The starting design was a 118-residue nanobody set against a largely helical surface of a DUF1654 domain-containing protein from Halomonas. No experiments were done: all structures and effects on binding here were computed by a model.

Target sequence: MDQHTPTSYEQLGRRVQQQLAAATRRQQYQLTLAPWPDDDPADWERLLEEFETHGNVDITRLETGEVLIRWNPAEAVCR

Starting nanobody: EVQLQASGGGLVQPGGSLRLSCAASGIVFSFYSMSWYRQAPGKQREVVATITSRGRTNYQDSVEGRFTISRDMAKNTVYLQMNSLKPEDTAVYFCNARDEVLSFLDYWGQGTQVTVSS

Folding the sequences together gives this model.
């Protein structure tokens, strides 16, 4: 039984990591994200919950179903 | 692309010091815990020191008091200051970055050799 293929959640996470890193390279510390049509809705909600729980970012849920993610490049302190 | 570039290894006599550096690119550095691992020939890779995004440090018992991990958020770089080096510290040292939210995102740098010998 071989598990060499990343799960759908892992694929989503890698994509979002790349999007956040790309924004930071452009000196942008906010980003609007949306699930892609092929994303599992449960994975999307799990991702948002993990970010909210950890507290490294501020999440604003938009009426369109998108989310605005904001962070501070020099600060990772949550209180 | 995520890159972790480790440097600063070398040959040093017992009691000497070295400072390792690991520069990170392709990640949001402030989201990552950074660690140094080492692997001696024929042994398993082991964690030496960890520093969280918030600056909390943790050390292997055998190096506590001799090694200091630190990070520079402006340079996206983690350091390992190694003092009072002993022959048993001889190993290839690797830096590691782990996303604190998406913990399956785990990146490794190439090793840098540290040799402590007279």

Numbering runs sequentially along each chain, without an antibody scheme. The nanobody's CDR3 loop lay across the target's helices, with Glu100, Val101 and Leu102 toward the stretch from target Leu47 to His54, and Leu102, Phe104 and Leu105 along the stretch from target Tyr9 to Gln17. In CDR1, Val28 and Phe31 met target Leu20, and in CDR2, Arg54 hydrogen-bonded to the backbone of target His54. Each variant was built on and compared with the working design, meaning the best so far.

The first edit was L102Y, at a CDR3 leucine that rested against target Tyr9, Gly13 and Leu47. It was predicted to be very harmful. No reliable pose emerged, perhaps because a rigid phenol ring could not fit between the helices where the leucine had.

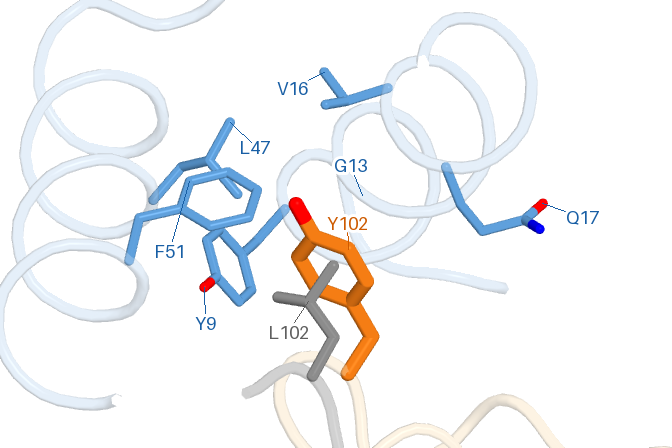
L102Y near target Tyr9, Gly13 and Leu47, with the old side chain gray, the new one orange and target residues blue. Only one of the repeated predictions is pictured each time, with dashes for its possible hydrogen bonds; some don't hold up in repeat predictions, and the text doesn't count them.

L105R/Y107I changed a CDR3 leucine lying against target Arg14 and Gln17, along with a tyrosine that only grazed them. The variant ranked far worse and could not be placed with confidence. A positive charge beside the target's arginine was a plausible cause, though the edits were not separated.

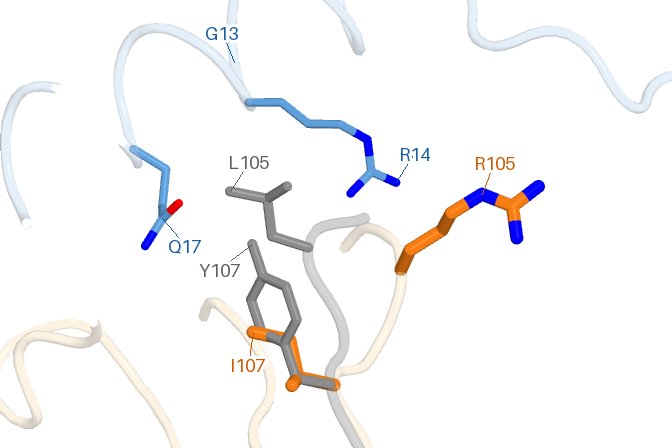
L105R/Y107I laid onto the earlier pose, with target Gly13, Arg14 and Gln17.

G26F/L102T altered CDR1's Gly26, whose backbone hydrogen-bonded to target Gln17, and again the leucine near target Tyr9, Gly13 and Leu47. The modelled interaction got much weaker. The pose shifted: Phe26 only brushed target Ala21, Thr102 hardly reached target Tyr9 and Leu47, and binder Phe104 left target Gly13. Threonine may have been too short, but either edit could have been responsible.

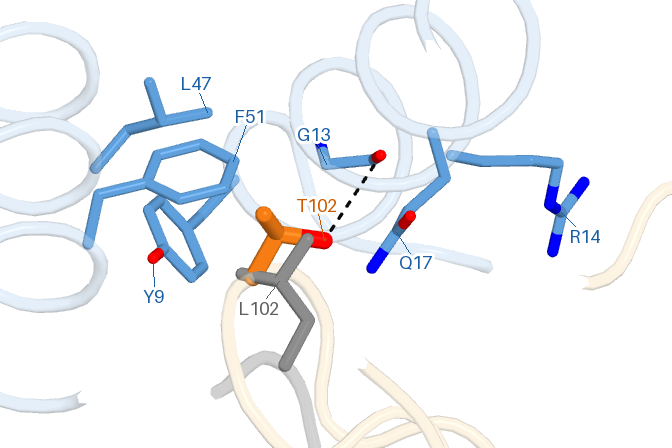
L102T with target Tyr9, Gly13, Leu47 and Phe51.

V101P replaced the CDR3 valine that sat against target Glu50, Phe51 and His54. It was predicted to strengthen binding and entered the working design. Proline kept the same partners, so it may have helped by stiffening the loop in a suitable shape. CDR1 also resettled: Val28 reached target Ala21, Phe31 reached target Gln17, and Ser30 bonded to the backbone of target Asn72. Binder Gly26 lost its hydrogen bond, and Phe104 its contact with target Gly13.

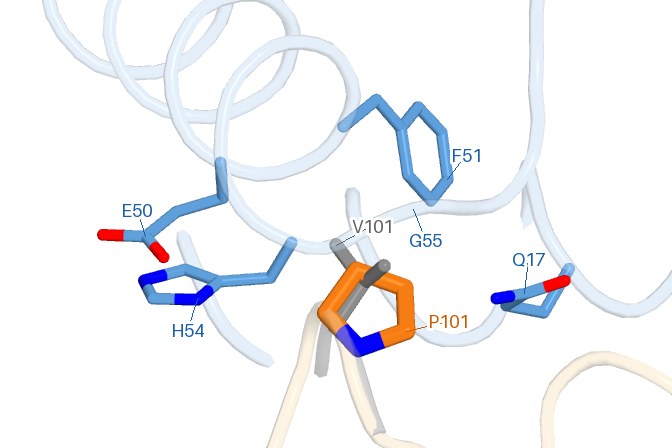
V101P with target Glu50, Phe51 and His54.

Binder Leu102, now touching target Gly13, Gln17, Leu47 and Phe51, was the site of L102F. This variant was predicted to bind far worse, and no dependable pose was found. Since phenylalanine fared like tyrosine, the aromatic ring seemed a likelier obstacle than the hydroxyl.

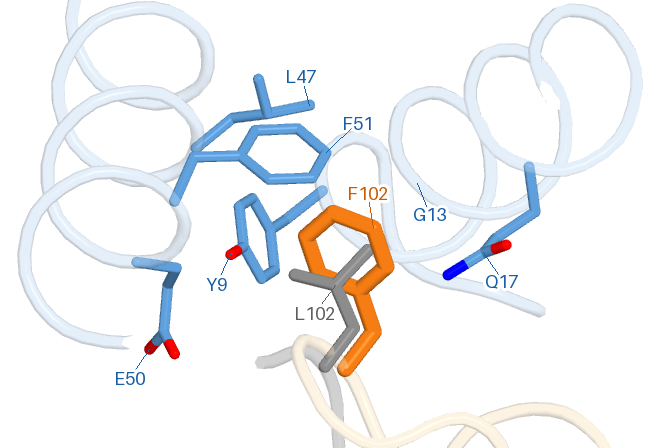
L102F with target Gly13, Gln17, Leu47 and Phe51.

P101S/L102P moved the proline one place along, changing both the residue against target Glu50, Phe51 and His54 and the leucine between the helices. It ranked much worse. The model could not settle on a complex; the pair may have both bent the loop differently and removed nonpolar surface.

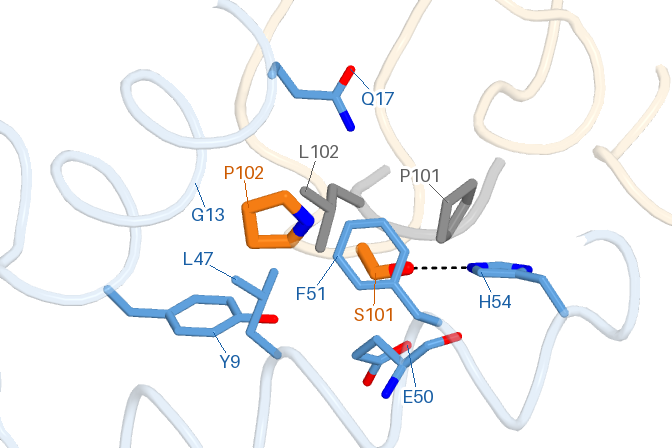
P101S/L102P with target Leu47, Glu50, Phe51 and His54.

F31L/S103P changed a CDR1 phenylalanine touching target Gln17, Leu20, Val57 and Trp71, and a CDR3 serine with no lasting target contact. The pair was predicted to be helpful, and both edits were carried forward. Leu31 lay against target His54 and Val57, while Pro103 stayed clear of the target. Binder Arg54 and Glu100 regained hydrogen bonds to target His54, Val28 traded target Ala21 for Trp71, and Ser30 let go of target Asn72. A smaller side chain at 31, a stiffer CDR3, or both could have improved the seating.

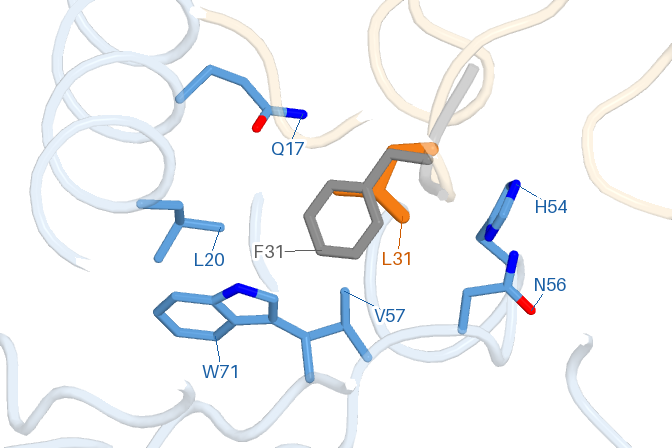
F31L with target Leu20, His54, Val57 and Trp71.

L31Y put a ring in place of the leucine beside target His54 and Val57. It was predicted to weaken binding greatly, and its pose was uncertain. Phenylalanine had been accommodated earlier, so the added hydroxyl, or a ring's bulk in the resettled interface, may have been the difficulty.

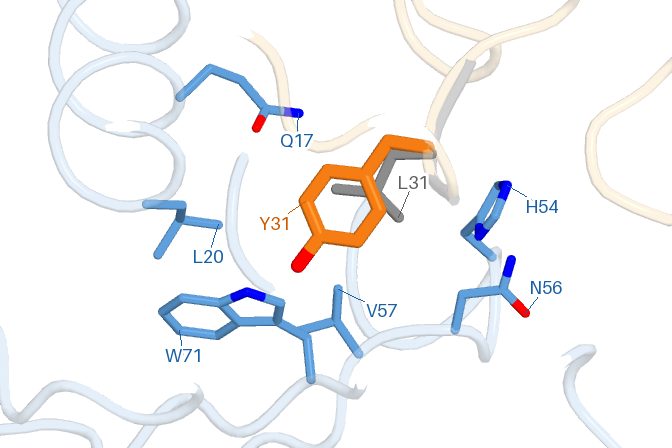
L31Y laid onto the earlier pose, with target His54, Val57 and Trp71.

L102N exchanged the leucine, then contacting target Tyr9, Gly13, Gln17 and Phe51, for a polar residue of similar size. The modelled interaction became far weaker. Asparagine only skimmed target Tyr9, Gly13, Leu47 and Phe51, and binder Asp99 lost its contact and hydrogen bond with target Gln17. An amide probably had little to gain in so nonpolar a site.

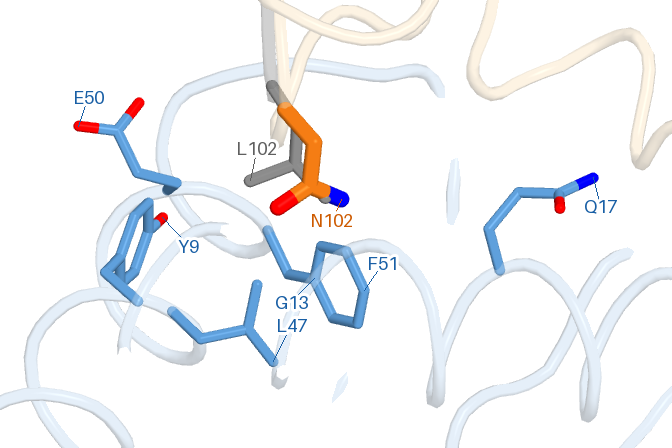
L102N with target Tyr9, Gly13, Leu47 and Phe51.

P101G removed the ring that met target Glu50, Phe51 and His54. The variant ranked far worse, with no trustworthy pose. Glycine offers neither the nonpolar surface nor the backbone restraint of valine and proline, and both losses may have mattered.

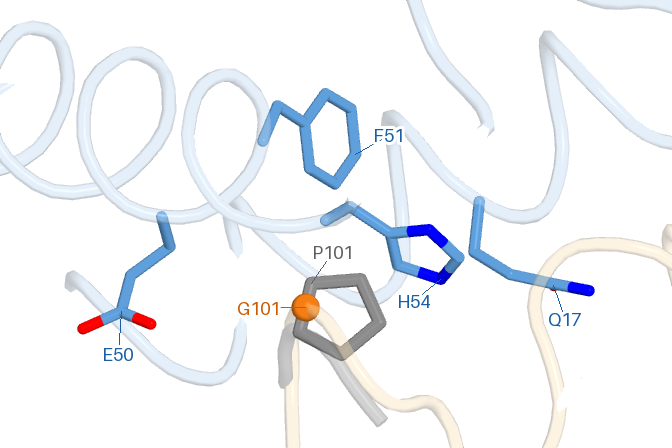
P101G with target Glu50, Phe51 and His54.

In F104S, a CDR3 phenylalanine covering target Tyr9 and Glu10 became serine. The edit was predicted to be strongly harmful. Serine kept only the contact with target Glu10, and binder Leu102 slipped off target Phe51. The ring had probably both covered the target's tyrosine and helped seat the loop.

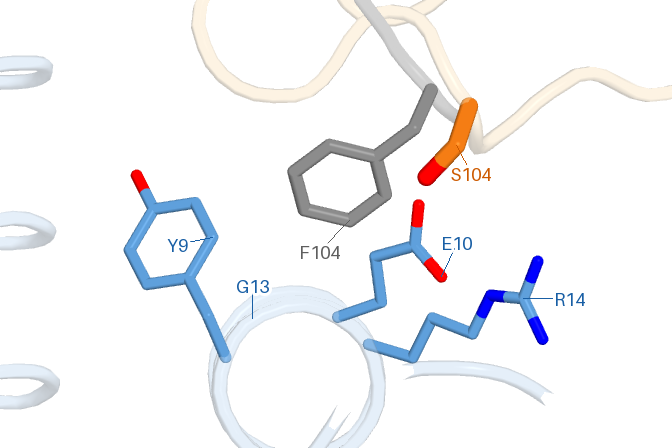
F104S with target Tyr9 and Glu10.

I27M/L102M changed a CDR1 isoleucine that just grazed target Ala21 and the leucine against target Tyr9, Gly13, Gln17 and Phe51. This variant was predicted to bind better and became the working design. Met27 merely brushed target Gln17 and Thr24, while Met102 lay against target Gly13, Leu47 and Phe51. Binder Gly26 recovered its bond to target Gln17 as Asp99 withdrew from it; binder Leu31 reached target Phe51, and Phe104 returned to target Gly13. A flexible nonpolar chain may have suited the space between the helices, but neither methionine was tried alone.

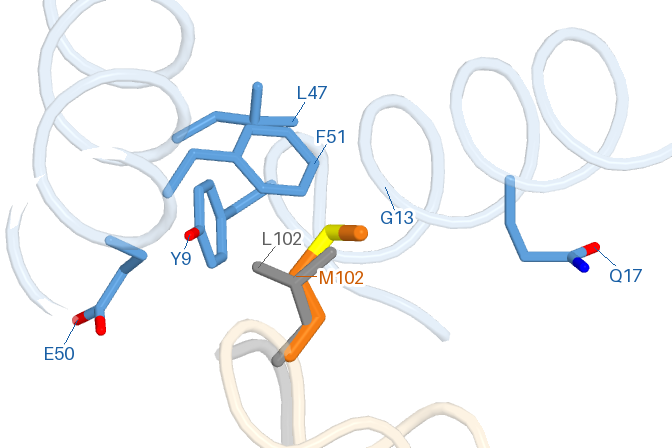
L102M with target Gly13, Leu47 and Phe51.

E100H replaced the CDR3 glutamate that both leaned on target His54 and hydrogen-bonded to it. The edit was predicted to weaken binding sharply. Histidine kept the contact without the bond. In CDR1, Ser30 rearranged its bonding to target Asn56 and Tyr32 bonded to target Gln17, while Gly26 lost that glutamine and Leu31 lost target His54. The carboxylate was probably the better partner for the target's imidazole.

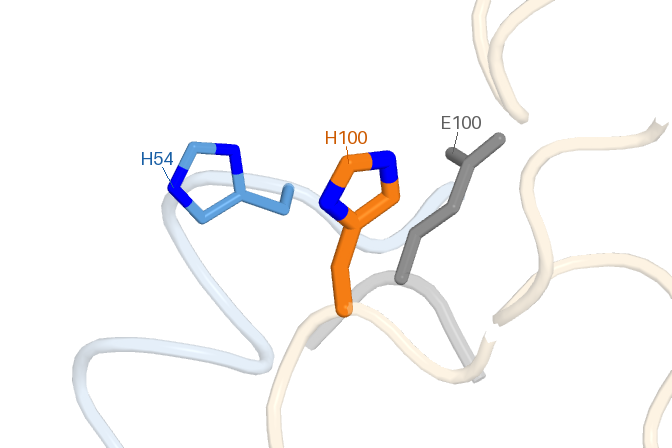
E100H with target His54.

L31M lengthened the CDR1 residue nestled against target Phe51, His54 and Val57. It ranked worse, though less severely than the tyrosine had. Methionine retained those partners and added target Gln17, so the contacts did not explain the decline.

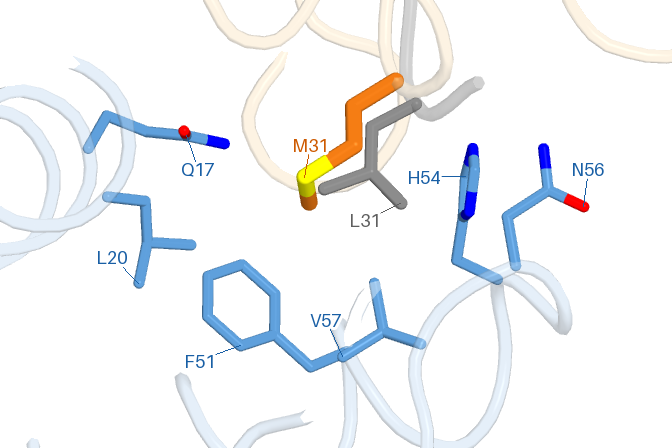
L31M with target Gln17, Phe51, His54 and Val57.

M27H/E100H changed the methionine at the fringe of target Gln17 and Thr24 together with the glutamate bonded to target His54. The variant was predicted to bind much worse and gave no convincing pose. E100H alone had already been costly, so little could be concluded about position 27.

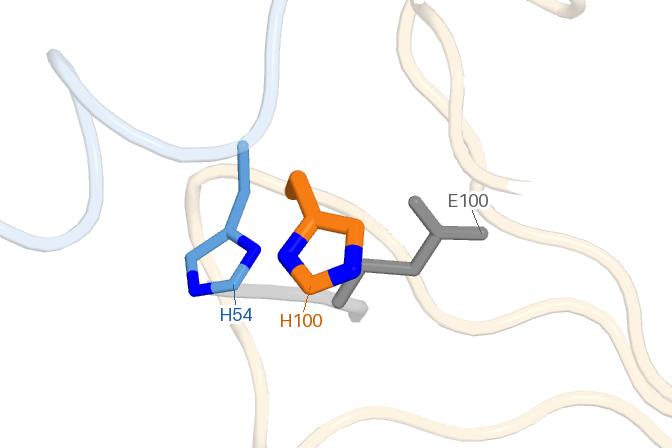
E100H with target His54.

P101W/F104R altered the proline against target Glu50, Phe51 and His54, and the phenylalanine that covered target Tyr9, Glu10 and Gly13 while bonding through its backbone to target Arg14. The modelled interaction got far weaker, and the binder's placement was unresolved. Tryptophan may have been too bulky, or arginine a poor substitute for the ring.

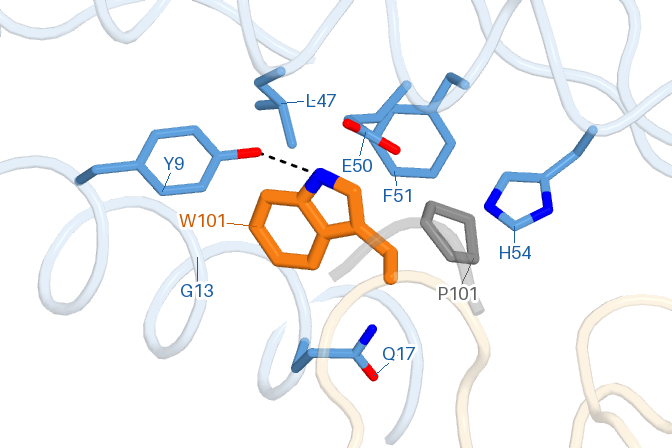
P101W with target Glu50, Phe51 and His54.

L105N made a polar residue of the leucine spanning target Gly13, Arg14 and Gln17. It was predicted to be very harmful. Asparagine scarcely reached target Arg14, although binder Met102 picked up target Gln17. Arginine and glutamine have hydrocarbon stems beneath their polar tips, and leucine had probably been covering these.

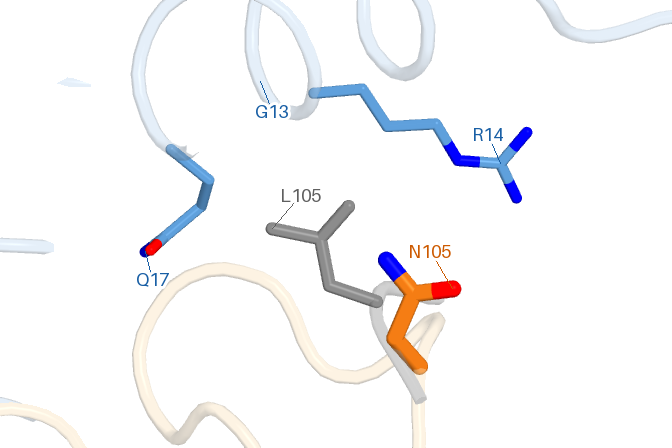
L105N with target Gly13, Arg14 and Gln17.

V28I added a carbon to the CDR1 valine touching target Leu20 and Trp71. It was predicted to be harmless but no improvement, so valine stayed. Isoleucine also reached target Val57, and binder Phe104 settled against target Arg14. The patch apparently had room to spare, without rewarding the extra contact.

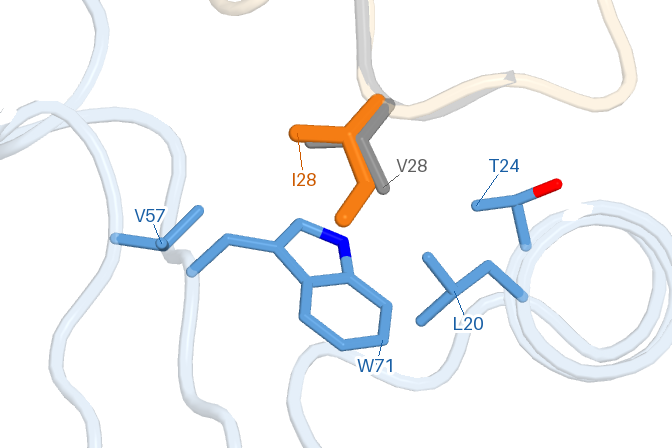
V28I with target Leu20, Val57 and Trp71.

S30Y/S53Y enlarged CDR1's Ser30, whose backbone bonded to target Asn56, and CDR2's Ser53, which hydrogen-bonded to target His54. The variant ranked far worse and lacked a credible pose. Either ring could have crowded this closely fitted edge of the interface.

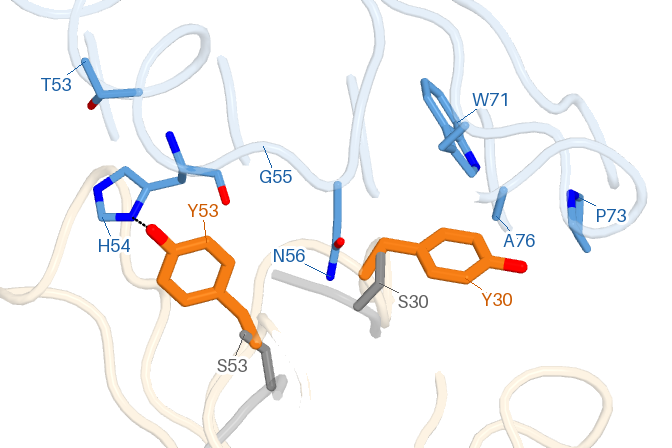
S30Y/S53Y with target His54, Gly55 and Asn56.

The best design overall carried I27M/F31L/V101P/L102M/S103P. It was predicted to bind far better than the start, and its interface was modelled with confidence.

Final nanobody: EVQLQASGGGLVQPGGSLRLSCAASGMVFSLYSMSWYRQAPGKQREVVATITSRGRTNYQDSVEGRFTISRDMAKNTVYLQMNSLKPEDTAVYFCNARDEPMPFLDYWGQGTQVTVSS

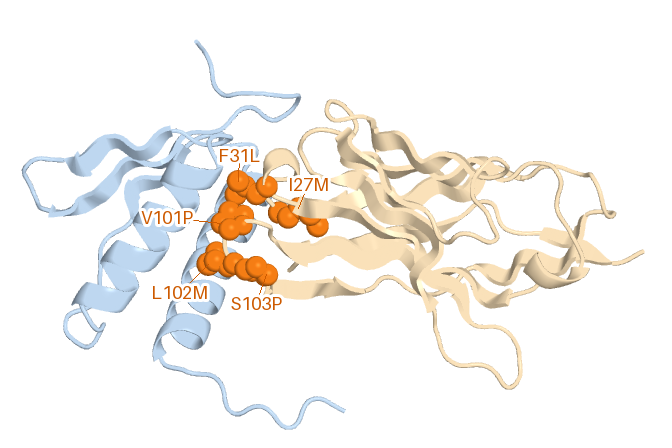
The whole final complex, with the target pale blue, the binder pale orange and side chains that differ from the start as orange spheres.

The predictions favored a nonpolar CDR3 core fitted closely to the target's helices. Binder position 101, against target Glu50, Phe51 and His54, did best with proline. Position 102, among target Gly13, Leu47 and Phe51, suited leucine or methionine. Phe104 covered target Tyr9 and Glu10, and Leu105 lay along target Arg14 and Gln17. In CDR1, the predictions favored leucine at 31 and accepted valine or isoleucine at 28, over target Leu20 and Trp71. Met27 and Pro103 arrived in helpful pairs, but their own contributions remained unknown.

Around that core, the favored design held target His54 with hydrogen bonds from binder Glu100, Ser53 and Arg54, target Asn56 with Ser30 and Arg54, and target Gln17 with Gly26 and Tyr107. The predictions argued against aromatic rings or asparagine at binder position 102, glycine at 101, small polar residues at 104 and 105, tyrosine or methionine at 31, histidine at 100, and tyrosines at 30 and 53 together.